# Substitutions in a minibinder against Bacteroidota thioredoxin

The target is thioredoxin from Bacteroidota: MDSKQQSFKDIISGDTPVVVDFFAEWCGPCKMMAPILKDFASQMGDRVRVLKIDVDKNPAAAQAYRIQSVPTLVIFQRGEVVWRQSGVVQKKQLEHVVNQLPRTYTQ

The starting binder, which serves as the first reference, is: DEEEEEFDEEAEEWIEEMKEEAEEEGLEFESFLIFEIIDSKGDIWYVALVVIKDGNNYFEYYLYKKKQ

The predicted pose of the binder on its target:
Amino acid sequence: MDSKQQSFKDIISGDTPVVVDFFAEWCGPCKMMAPILKDFASQMGDRVRVLKIDVDKNPAAAQAYRIQSVPTLVIFQRGEVVWRQSGVVQKKQLEHVVNQLPRTYTQ
Amino acid sequence: DEEEEEFDEEAEEWIEEMKEEAEEEGLEFESFLIFEIIDSKGDIWYVALVVIKDGNNYFEYYLYKKKQ
Repeated sequence: MDSKQQSFKDIISGDTPVVVDFFAEWCGPCKMMAPILKDFASQMGDRVRVLKIDVDKNPAAAQAYRIQSVPTLVIFQRGEVVWRQSGVVQKKQLEHVVNQLPRTYTQ
Repeated sequence: DEEEEEFDEEAEEWIEEMKEEAEEEGLEFESFLIFEIIDSKGDIWYVALVVIKDGNNYFEYYLYKKKQ
């Protein structure tokens, strides 16, 4: 990501994993992710941050991470992509991935 | 849906105002992001973020609205 995306860089730079749902309004399957992420966020509490990013409103971010289909789920930690997957992702899979990530002093 | 559209219109207008203000001050409009946060209670927040650069310094400005 270049310097022109400082806003996104700041959001993903911490030790707390950031789970991002890249979606679009025209995407039918994307609507399935909202309730999944609501339950996931409630269950995980402070262990994660959960964001939804509309690729049509944020073309620079979508381009920087080469989002080619929606939905695409990407997990960041310490500014790095630690996992990504295209398509609808279930809560248990997100839990499994996050639980495998390094823990830090901030949690 | 109508609530999201209202926020998007407000955010786009606010972002344009921030771009114009930065230009008048001789500052660089660095980037923006319009996104949603799902908090630990499962509540959704609409968020807009603007970053303005003054030399080597970055200043962040936020617009928030909790979805009802």

Every structure and binding outcome described here is predicted rather than measured.

## The first strand and neighboring helix

Round 1 introduces Leu33→Met in the binder's first strand, with a predicted effect unfavorable for binding. Leucine rests against target Phe8 and Asn58; methionine keeps both and also reaches target Ile53. The added reach does not pay, perhaps because a branched, less flexible side chain fits this patch better.

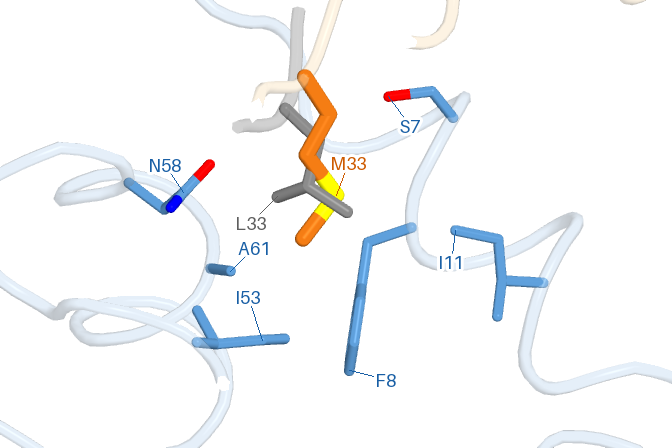
Leu33→Met near target Phe8, Ile53 and Asn58, with the old side chain gray, the new one orange and target residues blue. In every panel, a dashed line is a polar contact in that particular model; the discussion ignores those that don't recur across predictions.

With Asp8→Glu in round 2, the binder is predicted to bind far worse. Asp8, in the first helix, lies against target Lys57 and forms a salt bridge with it. Glutamate keeps the charge, so its extra length may be the problem, but the variant cannot be placed reliably on the target.

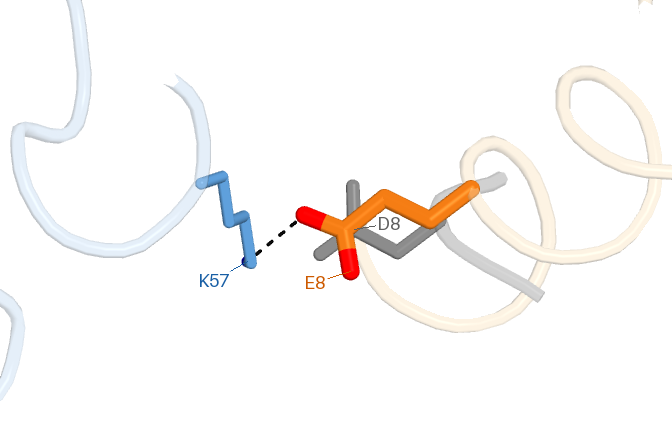
Asp8→Glu beside target Lys57.

Round 3 pairs Glu30→His with Asp39→Ala, which weakens the modelled interaction. In the first strand, His30 settles against target Gln6, which glutamate only grazes, while position 39 stays marginal to target Ala41. These contacts do not explain the decline.

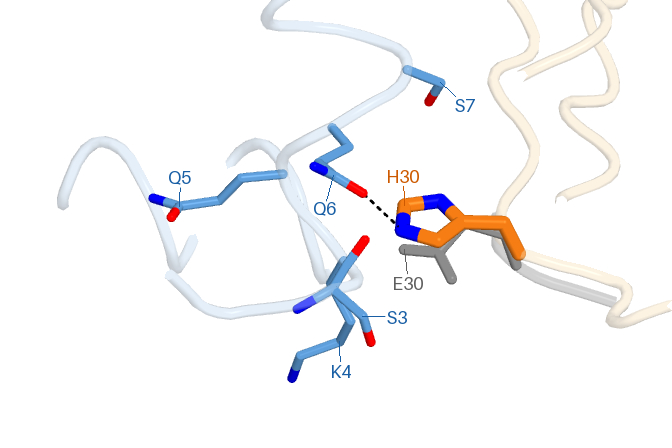
Glu30→His alongside target residues Ser3 to Ser7.

## The loop and polar margins

Assessing Ser40→Lys with Val51→Thr in round 4 suggests better predicted binding. Loop residue 40 still lies against target Gly45, and lysine adds a salt bridge to target Asp46. In the second strand, threonine turns valine's packing against target Ser7 into a hydrogen bond and also meets target Gln6. Both supply a polar partner, so either could account for the gain. The pair enters the reference.

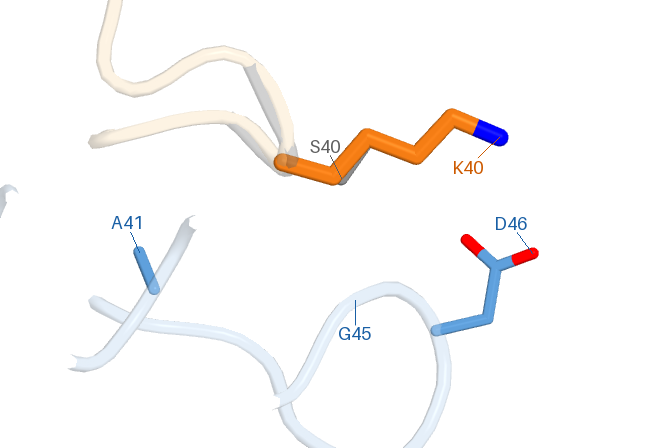
Ser40→Lys with target Ala41, Gly45 and Asp46.

Round 5 introduces Glu5→Arg, and its computed effect is about neutral. Neither side chain at this helix position holds a lasting contact with the target, which may be why reversing the charge matters little. The reference keeps Glu5.

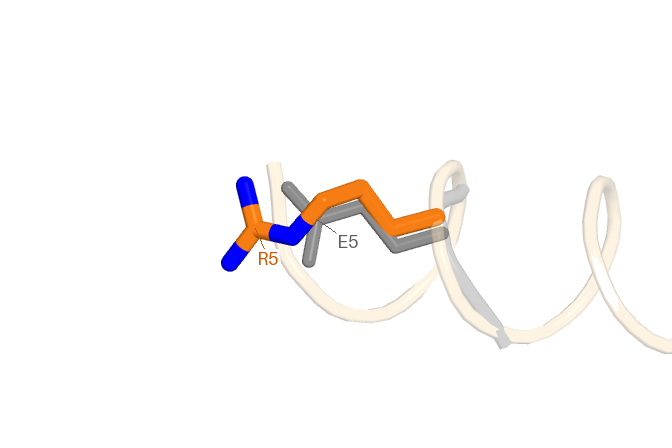
Glu5→Arg, with no target residue near enough to be drawn.

With Glu4→Ser, Glu36→Thr and Leu49→Met in round 6, the binder ends up far worse in predicted binding. Helix residue 4 trades a salt bridge with target Lys57 for a hydrogen bond, and no longer holds a negative charge near target Glu25 and Asp54. Thr36 keeps the first strand's backbone pairing with target Lys52, and second-strand Met49 still covers target Ser7 and Ile11. Elsewhere, binder Gly42 loses its backbone hydrogen bond to target Ser42. No single substitution can be blamed.

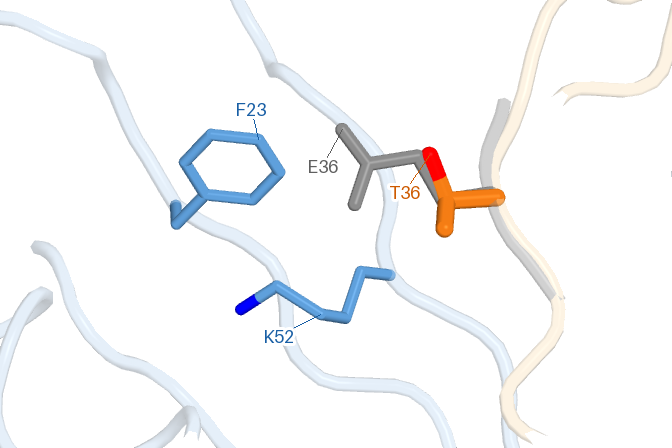
Glu36→Thr near target Phe23 and Lys52.

Glu60→Asn, in round 7, strengthens the modelled interaction. This third-strand glutamate presses against target Asp10, putting like charges together, whereas neutral asparagine forms a hydrogen bond with it. Relief of that repulsion probably explains the gain, which comes even though binder Gly42 loses its bond to target Ser42. Asn60 joins the reference.

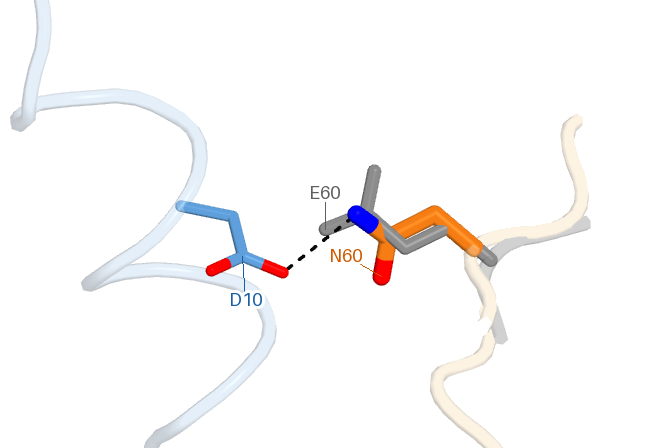
Glu60→Asn beside target Asp10.

## The paired strand edge and its flanks

The prediction for Ile34→Pro in round 8 points to much poorer binding. The backbone of first-strand Ile34 hydrogen-bonds to target Asn58; proline loses that bond and leans on target Lys57. Binder Asp8, Glu30 and Ser31 also lose contacts with target Lys57, Gln6 and Ser7, respectively. Proline lacks an amide hydrogen and restricts the backbone, so it plausibly distorts the strand.

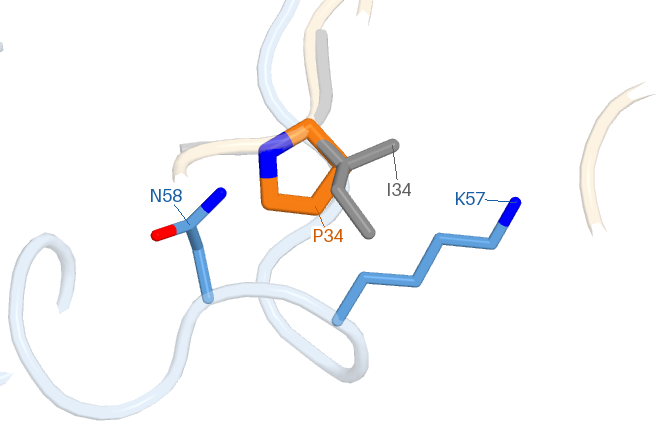
Ile34→Pro with target Lys57 and Asn58.

Round 9 introduces Gly42→Ile in the second strand, with an unfavorable effect on predicted binding. Both residues only skim target Lys38 and Ser42, and binder Lys40 gains packing against target Asp46. The contacts offer no clear cause, though the backbone just after the loop may need glycine's flexibility.

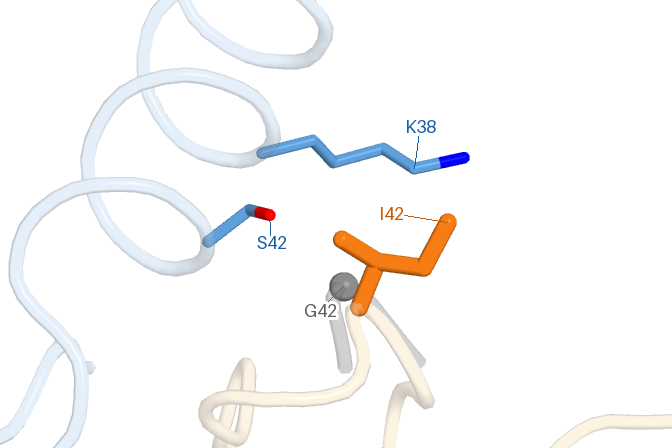
Gly42→Ile near target Lys38 and Ser42.

With Glu36→Thr alone in round 10, the binder is expected to bind about as well as the reference. The backbone hydrogen bond to target Lys52 persists, consistent with threonine's suitability for strands, and binder Glu4 no longer sits close to target Asp54. This substitution by itself therefore seems insufficient to explain round 6. Glu36 stays.

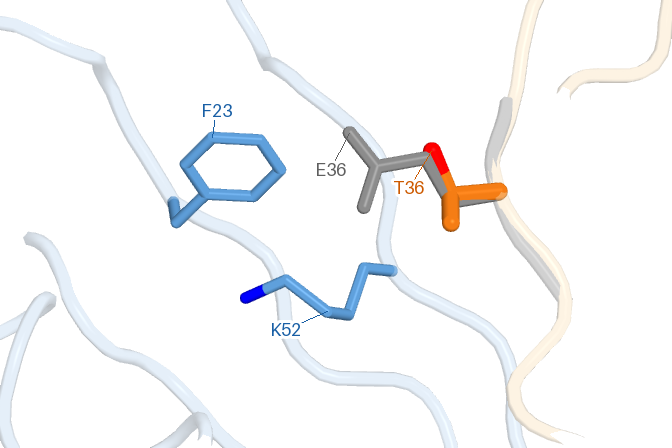
Glu36→Thr beside target Phe23 and Lys52.

Leu49→Phe, in round 11, weakens the computed interaction. Leucine touches both Ser7 and Ile11 of the target, but phenylalanine retains only Ser7. The rigid ring may be unable to settle against the hydrophobic isoleucine as an aliphatic chain does.

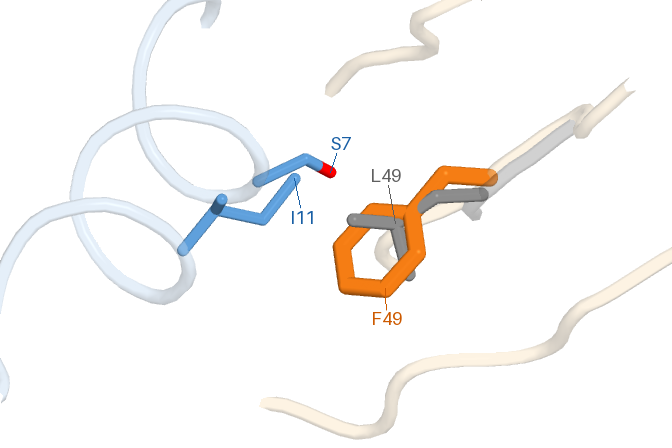
Leu49→Phe with target Ser7 and Ile11.

Modelling Phe32→Tyr with Glu36→Gly in round 12 suggests far poorer binding. First-strand residue 32 remains at the fringe of the target, and Gly36 still pairs with the backbone of target Lys52. However, binder Glu4 loses its salt bridge to target Lys57, and binder Ser31 loses a backbone hydrogen bond with target Ser7. Glycine may loosen the strand, although its effect is not isolated.

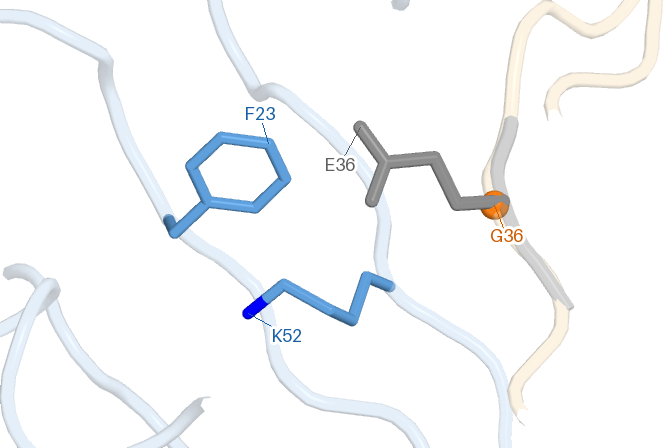
Glu36→Gly near target Phe23 and Lys52.

Round 13 combines Glu4→Ser, Ile44→Glu and Leu49→Met, and the predicted effect is favorable. Ser4 again hydrogen-bonds to target Lys57 in place of the salt bridge, removing an acid near target Glu25 and Asp54. Met49 preserves leucine's contacts. Second-strand Glu44 just reaches target Ala34 and Lys38, where isoleucine has no stable contact. Binder Glu36 gains a salt bridge to target Lys52, and binder Asp1 and Gly42 gain backbone hydrogen bonds to target Glu25 and Ser42, while binder Ser31 loses one with target Ser7.

All three substitutions enter the reference. Two of them also appear in round 6, so their value seems to depend on the surrounding sequence.

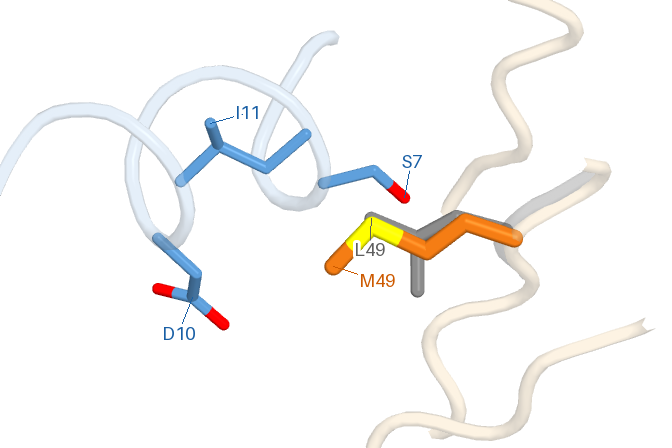
Leu49→Met with target Ser7, Asp10 and Ile11.

## The first strand's hydrophobic contacts and adjoining loop

With Leu33→Asn and Ile38→Arg in round 14, predicted binding ends up far worse. In the reference, Leu33 meets target Phe8 and Asn58, while Ile38 nestles among target Leu37, Lys38, Ala41, Val50 and Lys52. The variant has no dependable bound arrangement, plausibly because polar and charged groups suit these largely nonpolar contacts poorly.

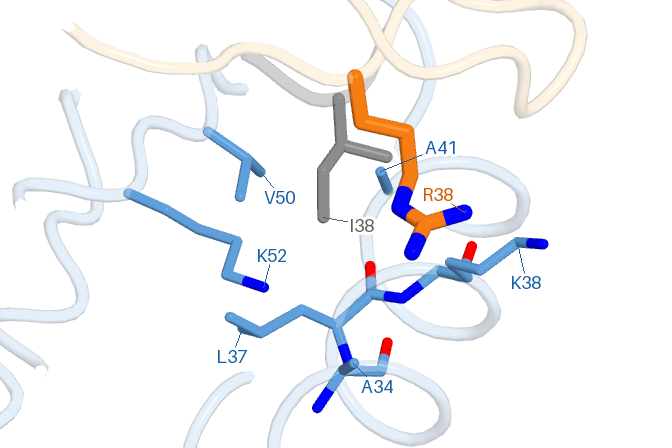
Ile38→Arg, superimposed on the earlier design's pose, among target Leu37, Lys38, Ala41, Val50 and Lys52.

Round 15 combines Leu33→Thr, Ile37→Val and Glu44→Phe, which greatly weakens the modelled interaction. The shorter Thr33 scarcely reaches target Phe8 and Asn58, while Val37 retains the contact with target Leu51. Phe44 gains packing against target Ala34, Lys38 and Lys52, but binder Glu36 loses its salt bridge and binder Ile38 its contact with target Lys38. Lost packing at position 33 is one likely contributor.

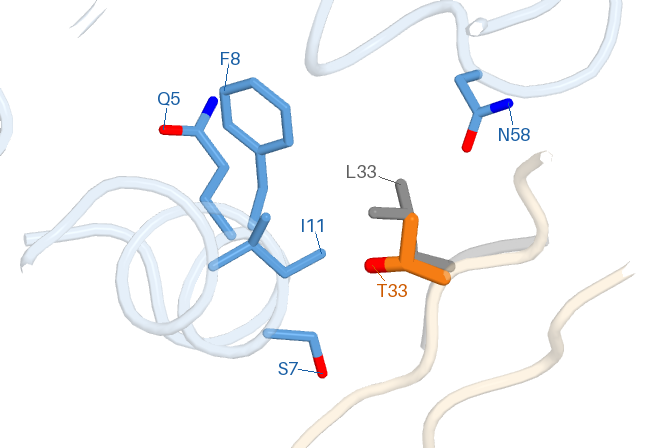
Leu33→Thr near target Ser7, Phe8, Ile11 and Asn58.

The prediction for Glu36→Ala with Ile38→Tyr in round 16 indicates poorer binding. Both positions keep their backbone pairing, and tyrosine touches the same target residues as isoleucine. Alanine gives up the salt bridge to target Lys52, although binder Glu44 takes it over and binder Asp43 pairs with target Lys38. Binder Gly42 switches its hydrogen bond from target Ser42 to Lys38. These exchanges leave the cause unclear.

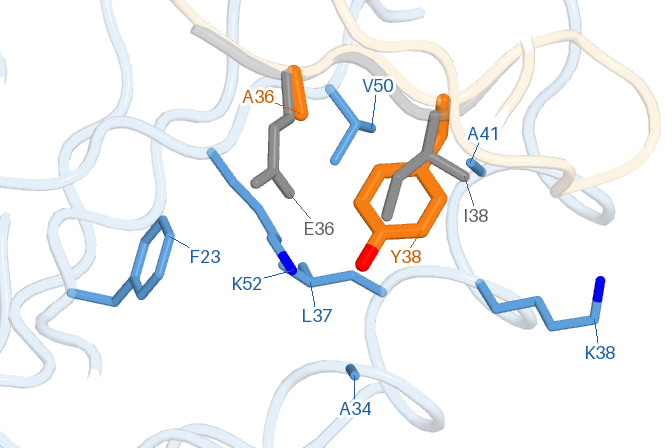
Ile38→Tyr and Glu36→Ala with target Phe23, Leu37, Lys38, Ala41, Val50 and Lys52.

Round 17 introduces Glu30→Arg and Lys40→Ile, with a strongly unfavorable predicted effect. In the reference, Glu30 lies against target Gln6, and Lys40 meets target Gly45 and Asp46. Isoleucine cannot form lysine's salt bridge, which may contribute, but the variant's placement is too uncertain to assign new contacts.

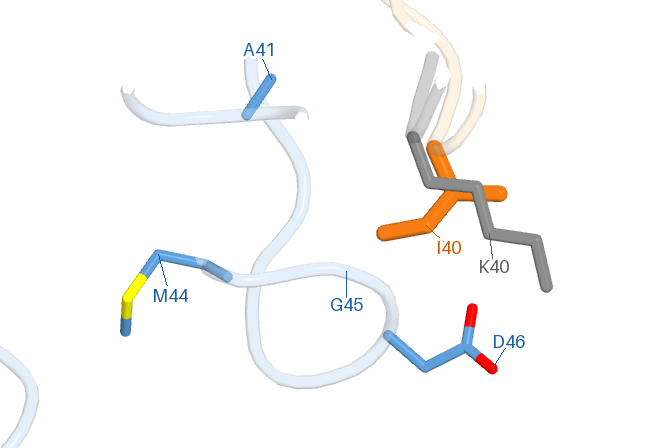
Lys40→Ile, superimposed on the earlier design's pose, near target Ala41, Met44, Gly45 and Asp46.

With Leu33→Thr, Glu36→Val and Lys41→Tyr in round 18, the binder is expected to bind far worse. Thr33 again loses close packing with target Phe8 and Asn58. Val36 keeps the backbone bond and rests against target Lys52, whose salt bridge passes to binder Glu44. Loop residue 41 only brushes target Ser42, before and after. The parallel with round 15 implicates Thr33 without isolating it.

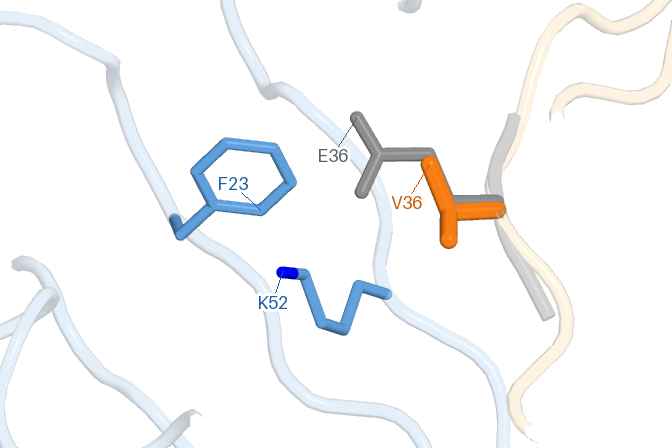
Glu36→Val beside target Phe23 and Lys52.

## The interface as a whole

The best design is the reference from round 13, predicted to bind far better than the start and with a confidently modelled interface. It carries Glu4→Ser, Ser40→Lys, Ile44→Glu, Leu49→Met, Val51→Thr and Glu60→Asn.

Its sequence is: DEESEEFDEEAEEWIEEMKEEAEEEGLEFESFLIFEIIDKKGDEWYVAMVTIKDGNNYFNYYLYKKKQ

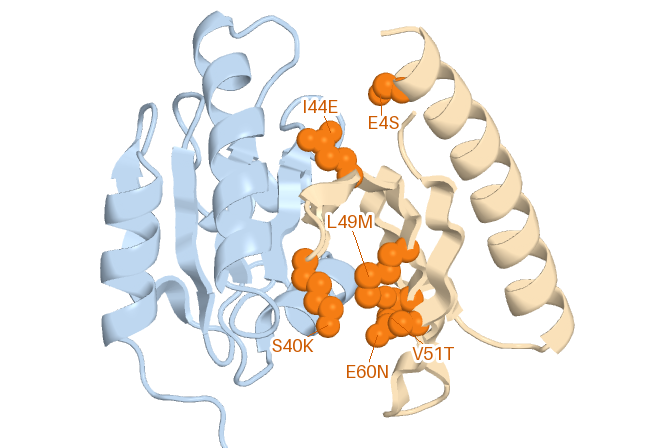
The final complex, with the target pale blue, the binder pale orange and side chains that differ from the start as orange spheres.

The predictions favor a binder strand whose backbone at positions 34, 36 and 38 hydrogen-bonds to target Asn58, Lys52 and Val50. Its hydrophobic side chains carry the center of the interface: Leu33 against target Phe8, Phe35 and Ile37 against target Leu51, and Ile38 against target Leu37 and Ala41. Leucine or methionine at binder position 49 covers target Ile11.

Around this center, the favored binder offers matched polar partners: Asp8 for target Lys57 and neutral Asn60 for target Asp10. Lys40 facing target Asp46 and Thr51 facing target Ser7 are supported as a pair, and Ser4, Glu44 and Met49 only as a group.

The predictions argue against proline at binder position 34, glutamate at 8 or 60, isoleucine in place of Gly42, and phenylalanine at 49. Every variant that replaces Leu33 or Ile38 also fares worse, although most carry other substitutions too.